# Fitting a nanobody to an acidic helix

How do you grip a surface that mixes negative charges with small, oily patches? That is the problem at this site on adenosylcobinamide amidohydrolase from Rhodobacterales, where a helix displays glutamates and an aspartate among alanines. Covering a carboxylate strips away its water, so a binder has to offer something in return.

All structures and binding effects here come from computation, not measurement.

The target: MLTLSPPWLTFDLGQPMQILSFAPHNGGLVEARRILWREVRNADLSEDLDAIAWLEAQLEDREATDAVCFLTSRRLDAHRSATATEDGVTATAVVTAGLSNAERIGTRLPQTWMQPAKDWGTINIALRLSCPLGQTALIEALSLVAEARTAAVLEARTDLPTGRATGTGTDCIAVAVPKGCAAFAGKHTAAGHALGRAAYEATLAAVKDWQRDAEGW

The starting binder, a 122-residue nanobody: QVQLVESGGGSVQAGGSLRLSCAASGSISSFHMMGWYRQAPGKQRELVAAIFEDGRKAYADFVKGRFTISRDNAKNTVYLQMNSLKPEDTAVYYCKAVRKVLGPTVERFRYWGQGTQVTVSS

Computed backbone of the complex, before any changes:
């Protein structure tokens, strides 16, 4: 169940799940029931270390330190979601996207182009999958979400002096599954197909909404 | 049982300074986090500043560099140095401590002080 109460977006998974992520709060492999987004203004954060401590203090105030939590400067009502089902396996992706700090992986923007961006953006993806996975399959699933994100960003066509953007410098992914023993989640499996489709569709929608908003800046 | 006792509150003119203290009945090095919260009449309690066991600090946006949180493990005390005080800083200030216990699940226990009044007159 997805609940928007700014400055928070809450994705209640319905049950405790195994969540693999590199989120700034409760990253790694944890068991949790919720994935949260905390909207931040660029002026709220001064240092990377201060940002993680700041976030934990905010979560303590909300009594949500047990959750996995993303940070984003993107307005939370611009979240986009997609659901896909393959052979009874359902995947739901929830995405917020901001591309003001976009980059093409493997290149470096010239110093003059990297002069101050007005807004610090990132792509944060929460992916819930209905089928239980073992740890190795969960790692594979996270890799597929990253592939789907990259495909969506390429399709949305954000061009830089160094080429077409593939993402941002602060992108983040959380994948939540019931605990289980399944060995594989590749793109030819039901799980891999469903999660790839959901992640691609939600990311593409969120990036295109950001591009529309950015045209008015 | 952990007890937290705040002190250092009082009345001050705008632009002035106060230093709040929070003394703990036990070792503060065992707390994951200690912090200061405030509540003005008719408003919800809000975070002011926090300090973690590893020394990391966090501040609310409205602090804007005016307040500094610190601790003295030898005295089992956490401080809030409040400079350039404004009338909107008028509130009851509460100390909070969080103990984190690792086990099959992570448990968090939360302790609050009784509060100390800060009044800033124009």
């Amino acid at each position: 169940m997805l609940t928007l109460s700014p400055p928070w977006l809450t994705f209640d998974l319905g049950q405790p799940m195994q969540i693999l992520s590199f989120a700034p709060h409760n990253g790694g492999l944890v068991e949790a029931r919720r994935i949260l987004w905390r909207e931040v203004r660029n002026a709220d954060l001064s240092e990377d270390l201060d940002a993680i401590a700041w976030l934990e203090a905010q979560l303590e105030d909300r009594e949500a330190t047990d959750a996995v939590c993303f940070l984003t400067s993107r307005r939370l009502d611009a979240h986009r979601s997609a659901t896909a089902t393959e052979d009874g396996v359902t995947a739901t992706a929830v995405v917020t996207a901001g591309l003001s700090n976009a980059e093409r992986i493997g290149t470096r923007l010239p110093q003059t182009w990297m002069q101050p961006a007005k807004d610090w953006g990132t792509i944060n993806i929460a992916l819930r999958l209905s089928c239980p996975l073992g740890q190795t399959a969960l790692i594979e699933a996270l890799s597929l979400v990253a592939e789907a994100r990259t495909a969506a960003v390429l399709e949305a066509r954000t061009d830089l002096p160094t080429g077409r953007a593939t993402g941002t410098g602060t992108d983040c992914i959380a994948v939540a599954v019931p605990k289980g023993c399944a060995a594989f989640a590749g793109k030819h499996t039901a799980a891999g197909h469903a999660l790839g489709r959901a992640a691609y569709e939600a990311t593409l929608a969120a990036v295109k909404d950001w591009q529309r908003d950015a045209e008015g800046w | 049982q952990v007890q937290l006792v705040e002190s250092g509150g009082g009345s001050v003119q705008a632009g002035g300074s106060l230093r709040l203290s929070c003394a703990a009945s036990g070792s503060i090095s065992s707390f994951h986090m200690m912090g200061w919260y405030r509540q003005a009449p008719g408003k919800q309690r809000e975070l002011v500043a926090a300090i973690f066991e590893d020394g990391r600090k966090a501040y609310a946006d409205f602090v804007k560099g005016r307040f500094t949180i610190s601790r003295d493990n030898a005295k089992n005390t956490v401080y809030l140095q409040m400079n350039s005080l404004k009338p909107e800083d008028t509130a009851v200030y509460y100390c909070k401590a969080v103990r984190k216990v690792l086990g099959p699940t992570v448990e968090r226990f939360r302790y609050w002080g009784q509060g100390t009044q800060v009044t800033v007159s124009s």

Numbering runs sequentially along each chain, not by an antibody scheme. Each trial makes swaps in the best binder so far, the incumbent. Residues belong to the binder unless marked as the target's.

## R56W/K96H/R108L

R56 in the CDR2 loop and R108 in CDR3 form salt bridges with target E56, while K96 in CDR3 pairs with target E60. Does the nanobody bind better with all three replaced?

No, it is predicted to bind worse, and no reliable pose emerges. Removing three positive charges probably leaves the target's glutamates short of partners.

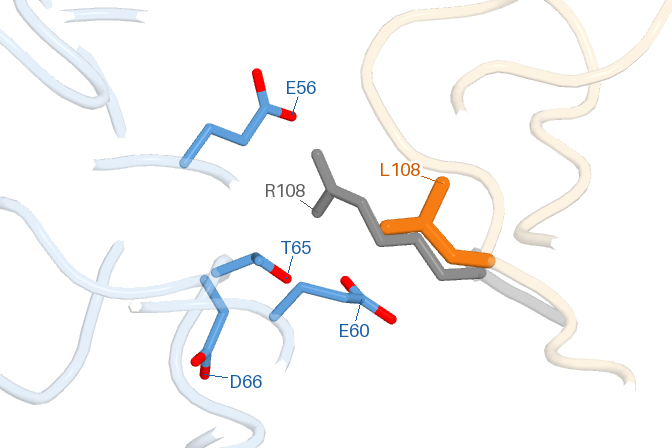
R108L overlaid on the earlier pose near target E56, E60, T65 and D66, with the old side chain gray, the new one orange and the target blue. These views use one predicted model apiece and draw its polar contacts as dashes; a bond that most other predictions lack is treated as absent in the text.

## T105E/V106T

Neither T105 nor V106, both in CDR3, keeps a steady contact with the target. True or false: these more polar replacements would cost some binding.

False; predicted binding improves, and this becomes the incumbent. The new side chains make no lasting contacts either, so the contacts don't explain the gain.

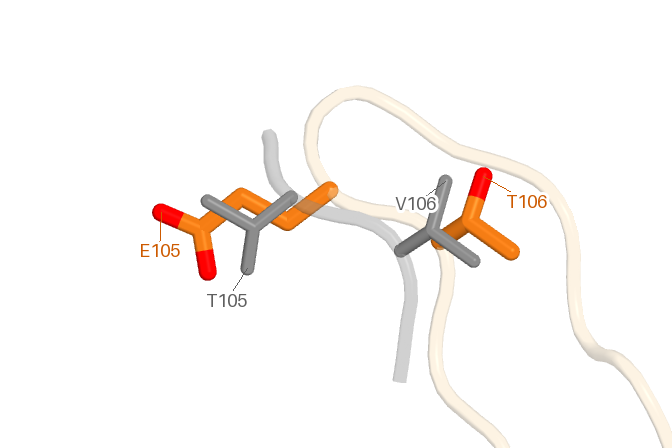
T105E and V106T, with no target residue close enough to draw.

## Y59M/R110H

Y59 in CDR2 grazes target W54, and R110 in CDR3 forms a salt bridge with target E60. True or false: this variant binds less tightly than the incumbent.

True, it is predicted to bind far less tightly, with no dependable pose. Histidine is shorter than arginine and mostly uncharged, so a lost salt bridge is a plausible cause, though Y59M may contribute.

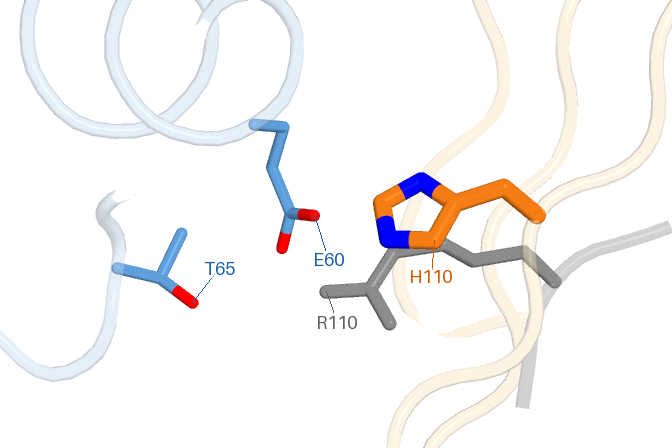
R110H beside target E60 and T65.

## F52L/R56F

In CDR2, F52 lies against target A53, E56 and A57, and R56 now rests on target A53. Would you expect leucine and phenylalanine here to loosen the hold?

Yes, the modelled hold loosens sharply, and the binder's placement becomes uncertain. The cause could be altered packing, the loss of a positive charge near an acidic surface, or both.

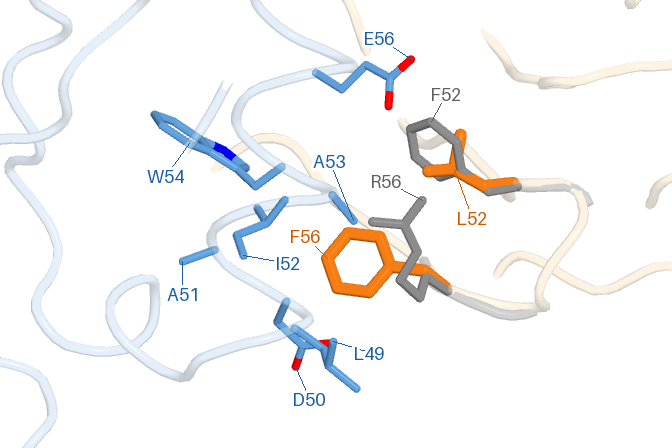
F52L and R56F overlaid on the earlier pose, near target D50, I52, A53 and E56.

## S30G/L102E/E105V

S30 in CDR1 and L102 and E105 in CDR3 all lack a regular partner on the target. How does binding shift, if at all, with these swaps?

Predicted binding stays about level, and the incumbent remains. The replacements don't engage the target either. Trading one glutamate for another nearby also preserves net charge, which may help explain the tolerance.

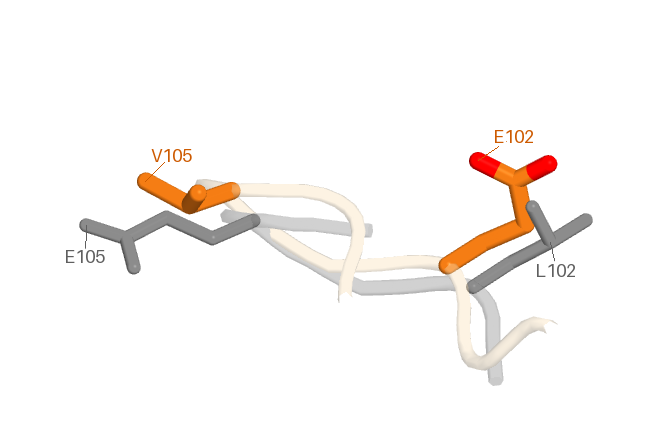
L102E and E105V, with no target residue within drawing range.

## R56W/R108Y/R110T

R56 touches target A53, R108 bridges target E56 and E60 while hydrogen-bonding to target T65, and R110 pairs with target E60. Does replacing these arginines improve, impair or maintain binding?

The prediction is severe impairment, with no trustworthy pose. Neutral side chains can offer hydrogen bonds, but they probably cannot compensate the clustered carboxylates as arginines do.

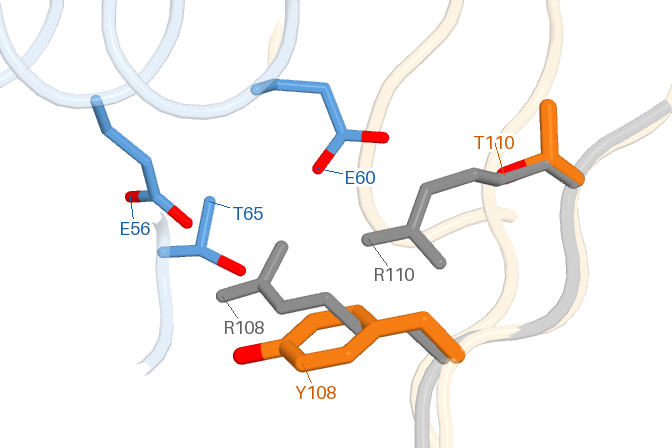
R108Y and R110T overlaid on the earlier pose, by target E56, E60 and T65.

## M33Y/V98W/R110K

M33 in CDR1 and V98 in CDR3 press against target E60, the salt-bridge partner of R110. Is binding better with two aromatics and a lysine?

No, it is computed to be far worse, and the pose is unresolved. Larger rings may crowd the glutamate, and lysine keeps arginine's charge without its reach or hydrogen-bonding geometry. This trial cannot separate those effects.

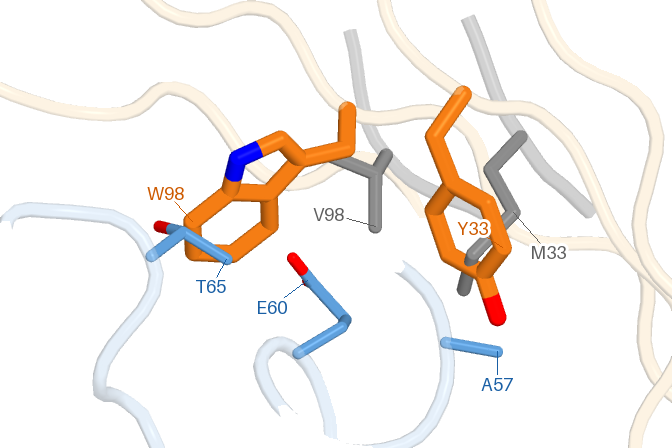
M33Y and V98W near target A57, E60 and T65.

## K57I/E107I

K57 in CDR2 just brushes target D50 and A53, while E107 in CDR3 has no steady contact. True or false: two isoleucines would cost binding.

True, much of the predicted binding is lost, and no clear pose remains. Such light contacts don't explain so large a drop; perhaps the loops change shape.

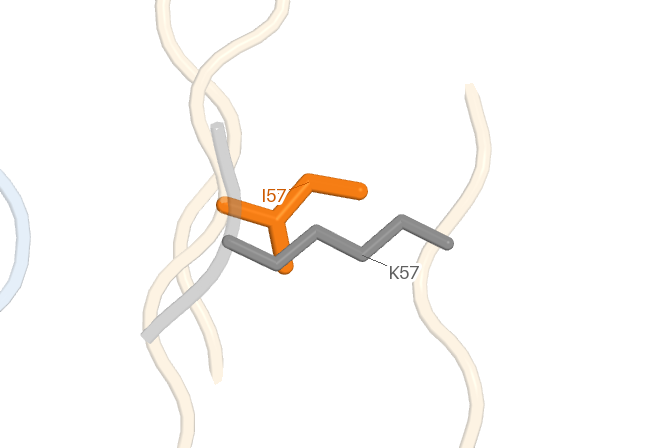
K57I, with no target residue near enough to show.

## F52L/P104S

F52 covers target A53, E56 and A57, while P104 in CDR3 has no consistent contact. True or false: this variant binds less tightly than the incumbent.

False; it is predicted to bind far more tightly and takes over as incumbent. L52 sits against target I52, A53 and E56. Framework Y37 gains a hydrogen bond to target D61 and R56 gains a salt bridge to target D50, although R108 loses its hydrogen bond to target T65.

The interface appears to resettle, and either swap could be responsible. Since F52L also appeared in F52L/R56F, suspicion for that earlier loss now leans toward R56F.

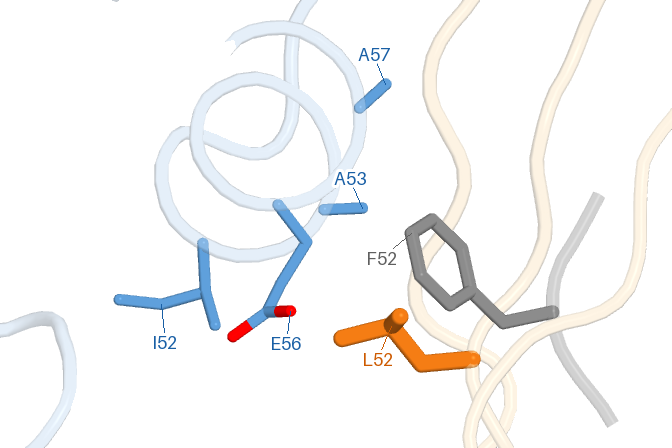
F52L among target I52, A53, E56 and A57.

## M33H/T106K

M33 leans on target E60, and T106 now touches target D66. Would you expect histidine and lysine beside these acids to loosen the hold?

Yes, the computed hold is much looser, with no convincing pose. Lysine near aspartate looks attractive, but it may not fit where threonine does, and histidine may pack less well than flexible methionine.

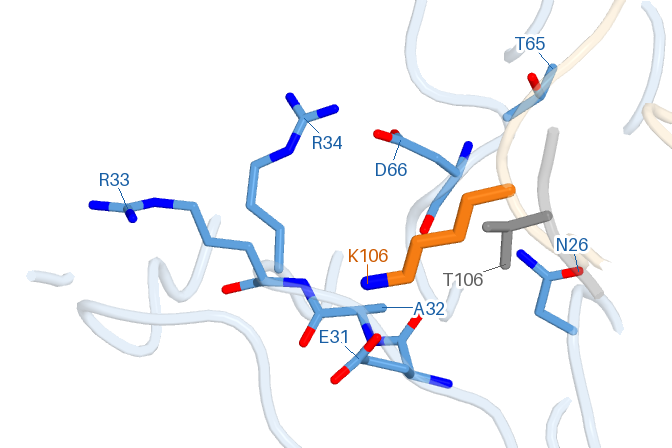
T106K overlaid on the earlier pose, near target E31, R33, R34 and D66.

## K57H/R108Y

K57 skims target D50 and A53, while R108 pairs with target E56 and E60 and rests on target T65. Which way does binding move, if at all?

Predicted binding falls steeply. H57 makes a backbone-to-backbone hydrogen bond with target D50, and Y108 still touches target T65. However, both salt bridges from position 108 disappear, as does the one between R56 and target D50. The new contacts probably cannot repay that loss.

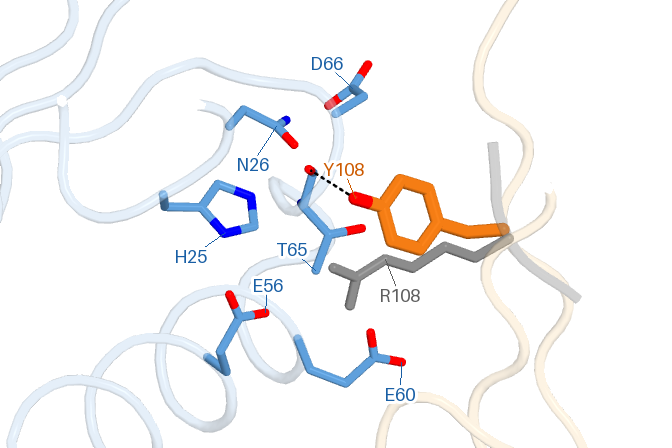
R108Y with target E56, E60, T65 and D66.

## R56L/R108Q

R56 pairs with target D50 and touches target I52, while R108 bridges target E56 and E60. What is your estimate: is binding improved, impaired or maintained?

It is heavily impaired in the prediction, and the binder finds no definite pose. Glutamine is polar, but neither it nor leucine can form a salt bridge, which again suggests that charge matters.

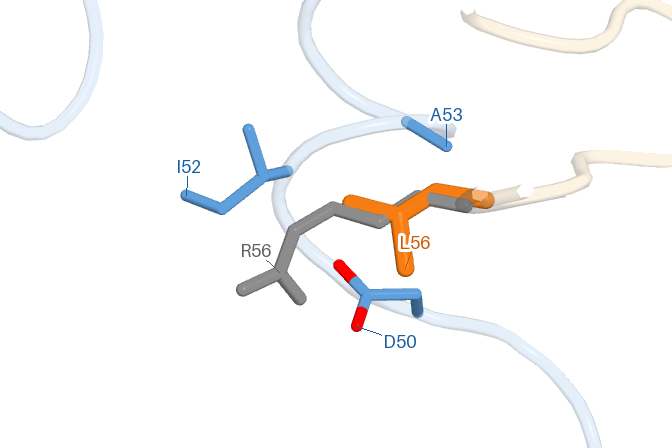
R56L beside target D50, I52 and A53.

## A50Y/L52F/E53K

In CDR2, A50 scarcely reaches target A57, L52 contacts target I52, A53 and E56, and E53 has no steady partner. Does the nanobody bind better with these swaps?

Yes, it is predicted to bind better, making this the new incumbent. Y50 lies against target A57 and E60, the restored F52 covers target A53 and E56, and framework L47 gains contact with target D61.

Tyrosine plausibly fills space that alanine left open. K53 makes no lasting contact, but its charge may suit the acidic surface from a distance. No single swap can claim the gain.

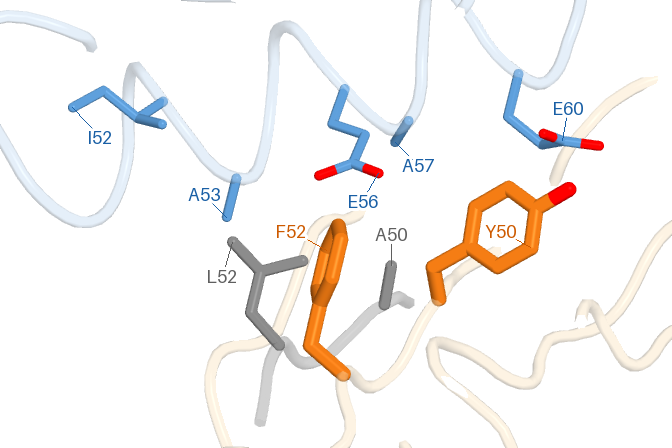
A50Y and L52F near target I52, A53, E56, A57 and E60.

## Y50R/F52M/R56V

Y50 covers target A57 and E60, F52 covers target A53 and E56, and R56 is back on target A53. True or false: changing all three would cost binding.

True, the predicted loss is large, and no pose is well supported. Net charge is unchanged, so the likelier problems are the missing aromatic packing or the arginine's new location.

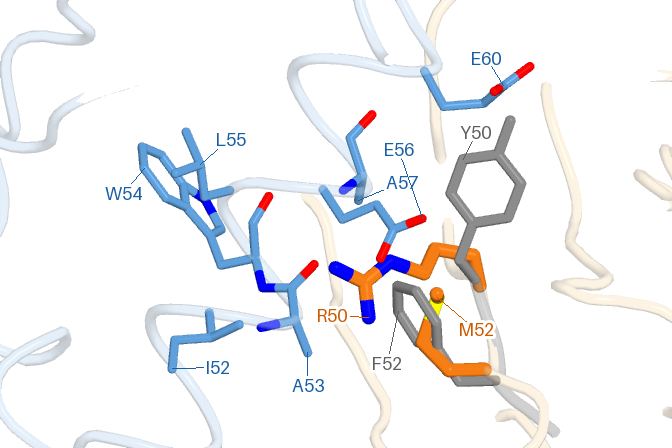
Y50R and F52M overlaid on the earlier pose, near target A53, E56, A57 and E60.

## F52R/R108Y

F52 sits on target A53 and E56. R108 bridges target E56 and E60 and hydrogen-bonds to target T65. True or false: this variant binds less tightly than the incumbent.

True, modelled binding is far weaker. R52 does form a salt bridge with target E56, but Y108 only rests against target T65 and D66, and Y37 loses its hydrogen bond to target D61. One new ion pair apparently cannot replace the network around R108.

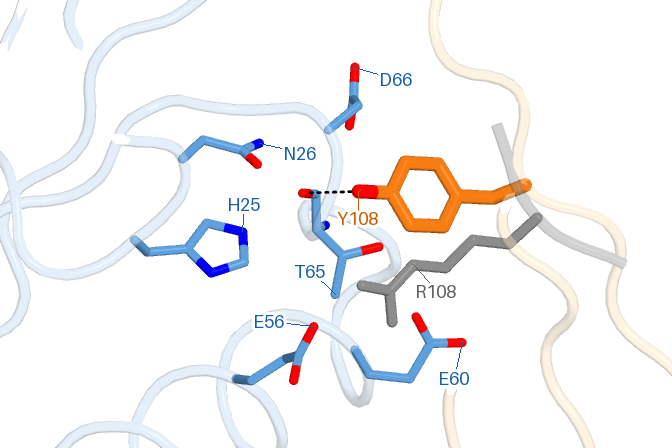
R108Y near target N26, E56, E60, T65 and D66.

## E105F/R110Y

E105 lightly touches target N26, L29, V30 and E31. R110 pairs with target E60 and hydrogen-bonds to target T65. Would you expect two aromatics to loosen the hold?

Yes, the predicted hold loosens greatly, leaving the pose in doubt. Position 105 accepted valine in an earlier design, so losing R110 is the stronger suspect, though phenylalanine's bulk could also hurt.

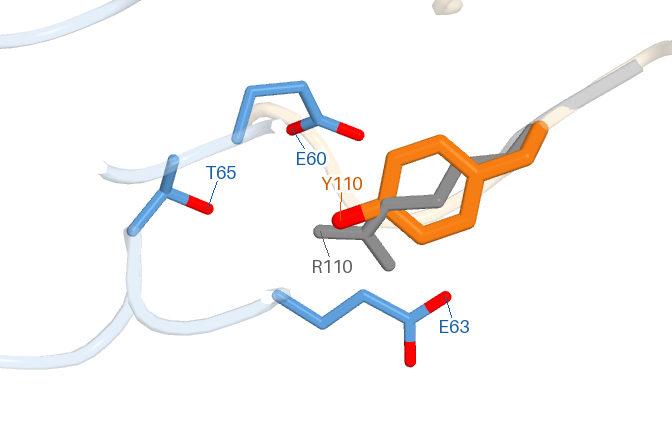
R110Y overlaid on the earlier pose, by target E60, E63 and T65.

## R56Y/E105D

R56 contacts target A53, and E105 grazes target N26 and the strand from L29 to E31. How does binding respond, if at all?

Computed binding drops a long way, without a reliable pose. E105D keeps its charge while R56Y removes one, so electrostatics may be involved, but these modest contacts don't settle the cause.

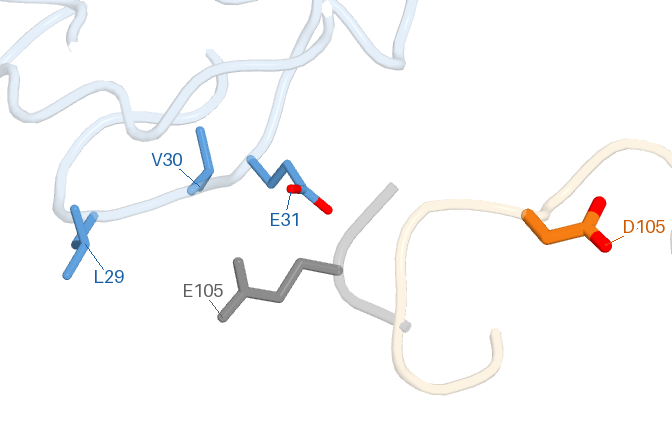
E105D overlaid on the earlier pose, beside target L29, V30 and E31.

## F52P/R110N

F52 lies on target A53 and E56, while R110 engages target E60 and T65. Are these swaps likely to improve, impair or maintain binding?

They are predicted to impair it badly, and no firm pose appears. Proline may distort CDR2, and short, neutral asparagine cannot reproduce arginine's salt bridge.

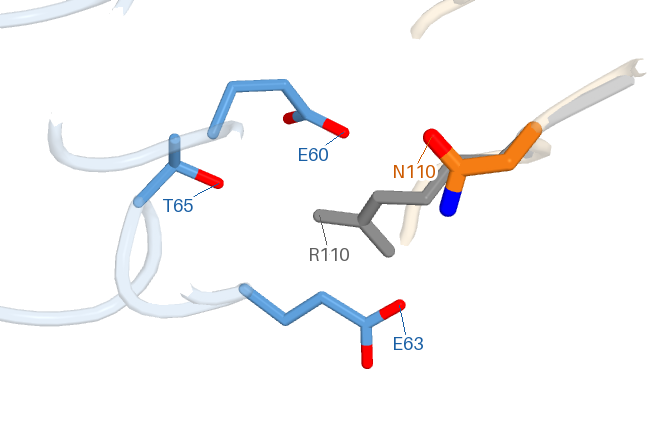
R110N overlaid on the earlier pose, near target E60, E63 and T65.

## What this target wants

The best design is the incumbent established by A50Y/L52F/E53K. It differs from the start by A50Y/E53K/P104S/T105E/V106T, with position 52 back at phenylalanine. It is predicted to bind far better than the starting nanobody, through a confidently modelled interface.

The final sequence: QVQLVESGGGSVQAGGSLRLSCAASGSISSFHMMGWYRQAPGKQRELVAYIFKDGRKAYADFVKGRFTISRDNAKNTVYLQMNSLKPEDTAVYYCKAVRKVLGSETERFRYWGQGTQVTVSS

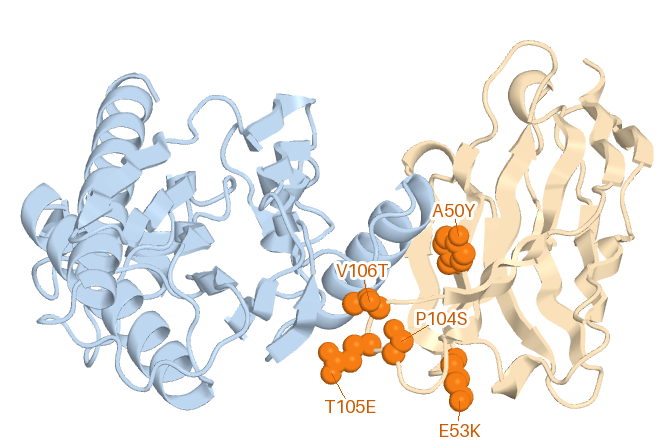
The whole final complex, with the target pale blue, the binder pale orange and side chains that differ from the start as orange spheres.

The predictions favor well-placed positive charge around the target's glutamates. R108 spans target E56 and E60, K96 and R110 also pair with target E60, and both arginines hydrogen-bond to target T65. They favor keeping R56 too, although its partners vary. Every variant replacing one of these four fares worse, but always alongside other swaps, so their individual contributions remain inferred.

Around those charges, the predictions favor close packing on the helix: tyrosine at 50, phenylalanine or leucine at 52, and the nonpolar M33, L47 and V98. H32 and Y37 add hydrogen bonds to target E56 and D61, respectively. The CDR3 stretch from 102 to 106 allows some variation, with polar residues at 104 to 106 in the best design.

The predictions argue against trading the interface arginines for neutral side chains, enlarging positions 33 and 98, or assuming that a lightly engaged residue such as K57 is free to change. Nor does a positive charge seem to work just anywhere: variants that remove one arginine and add another elsewhere lose much of their predicted binding.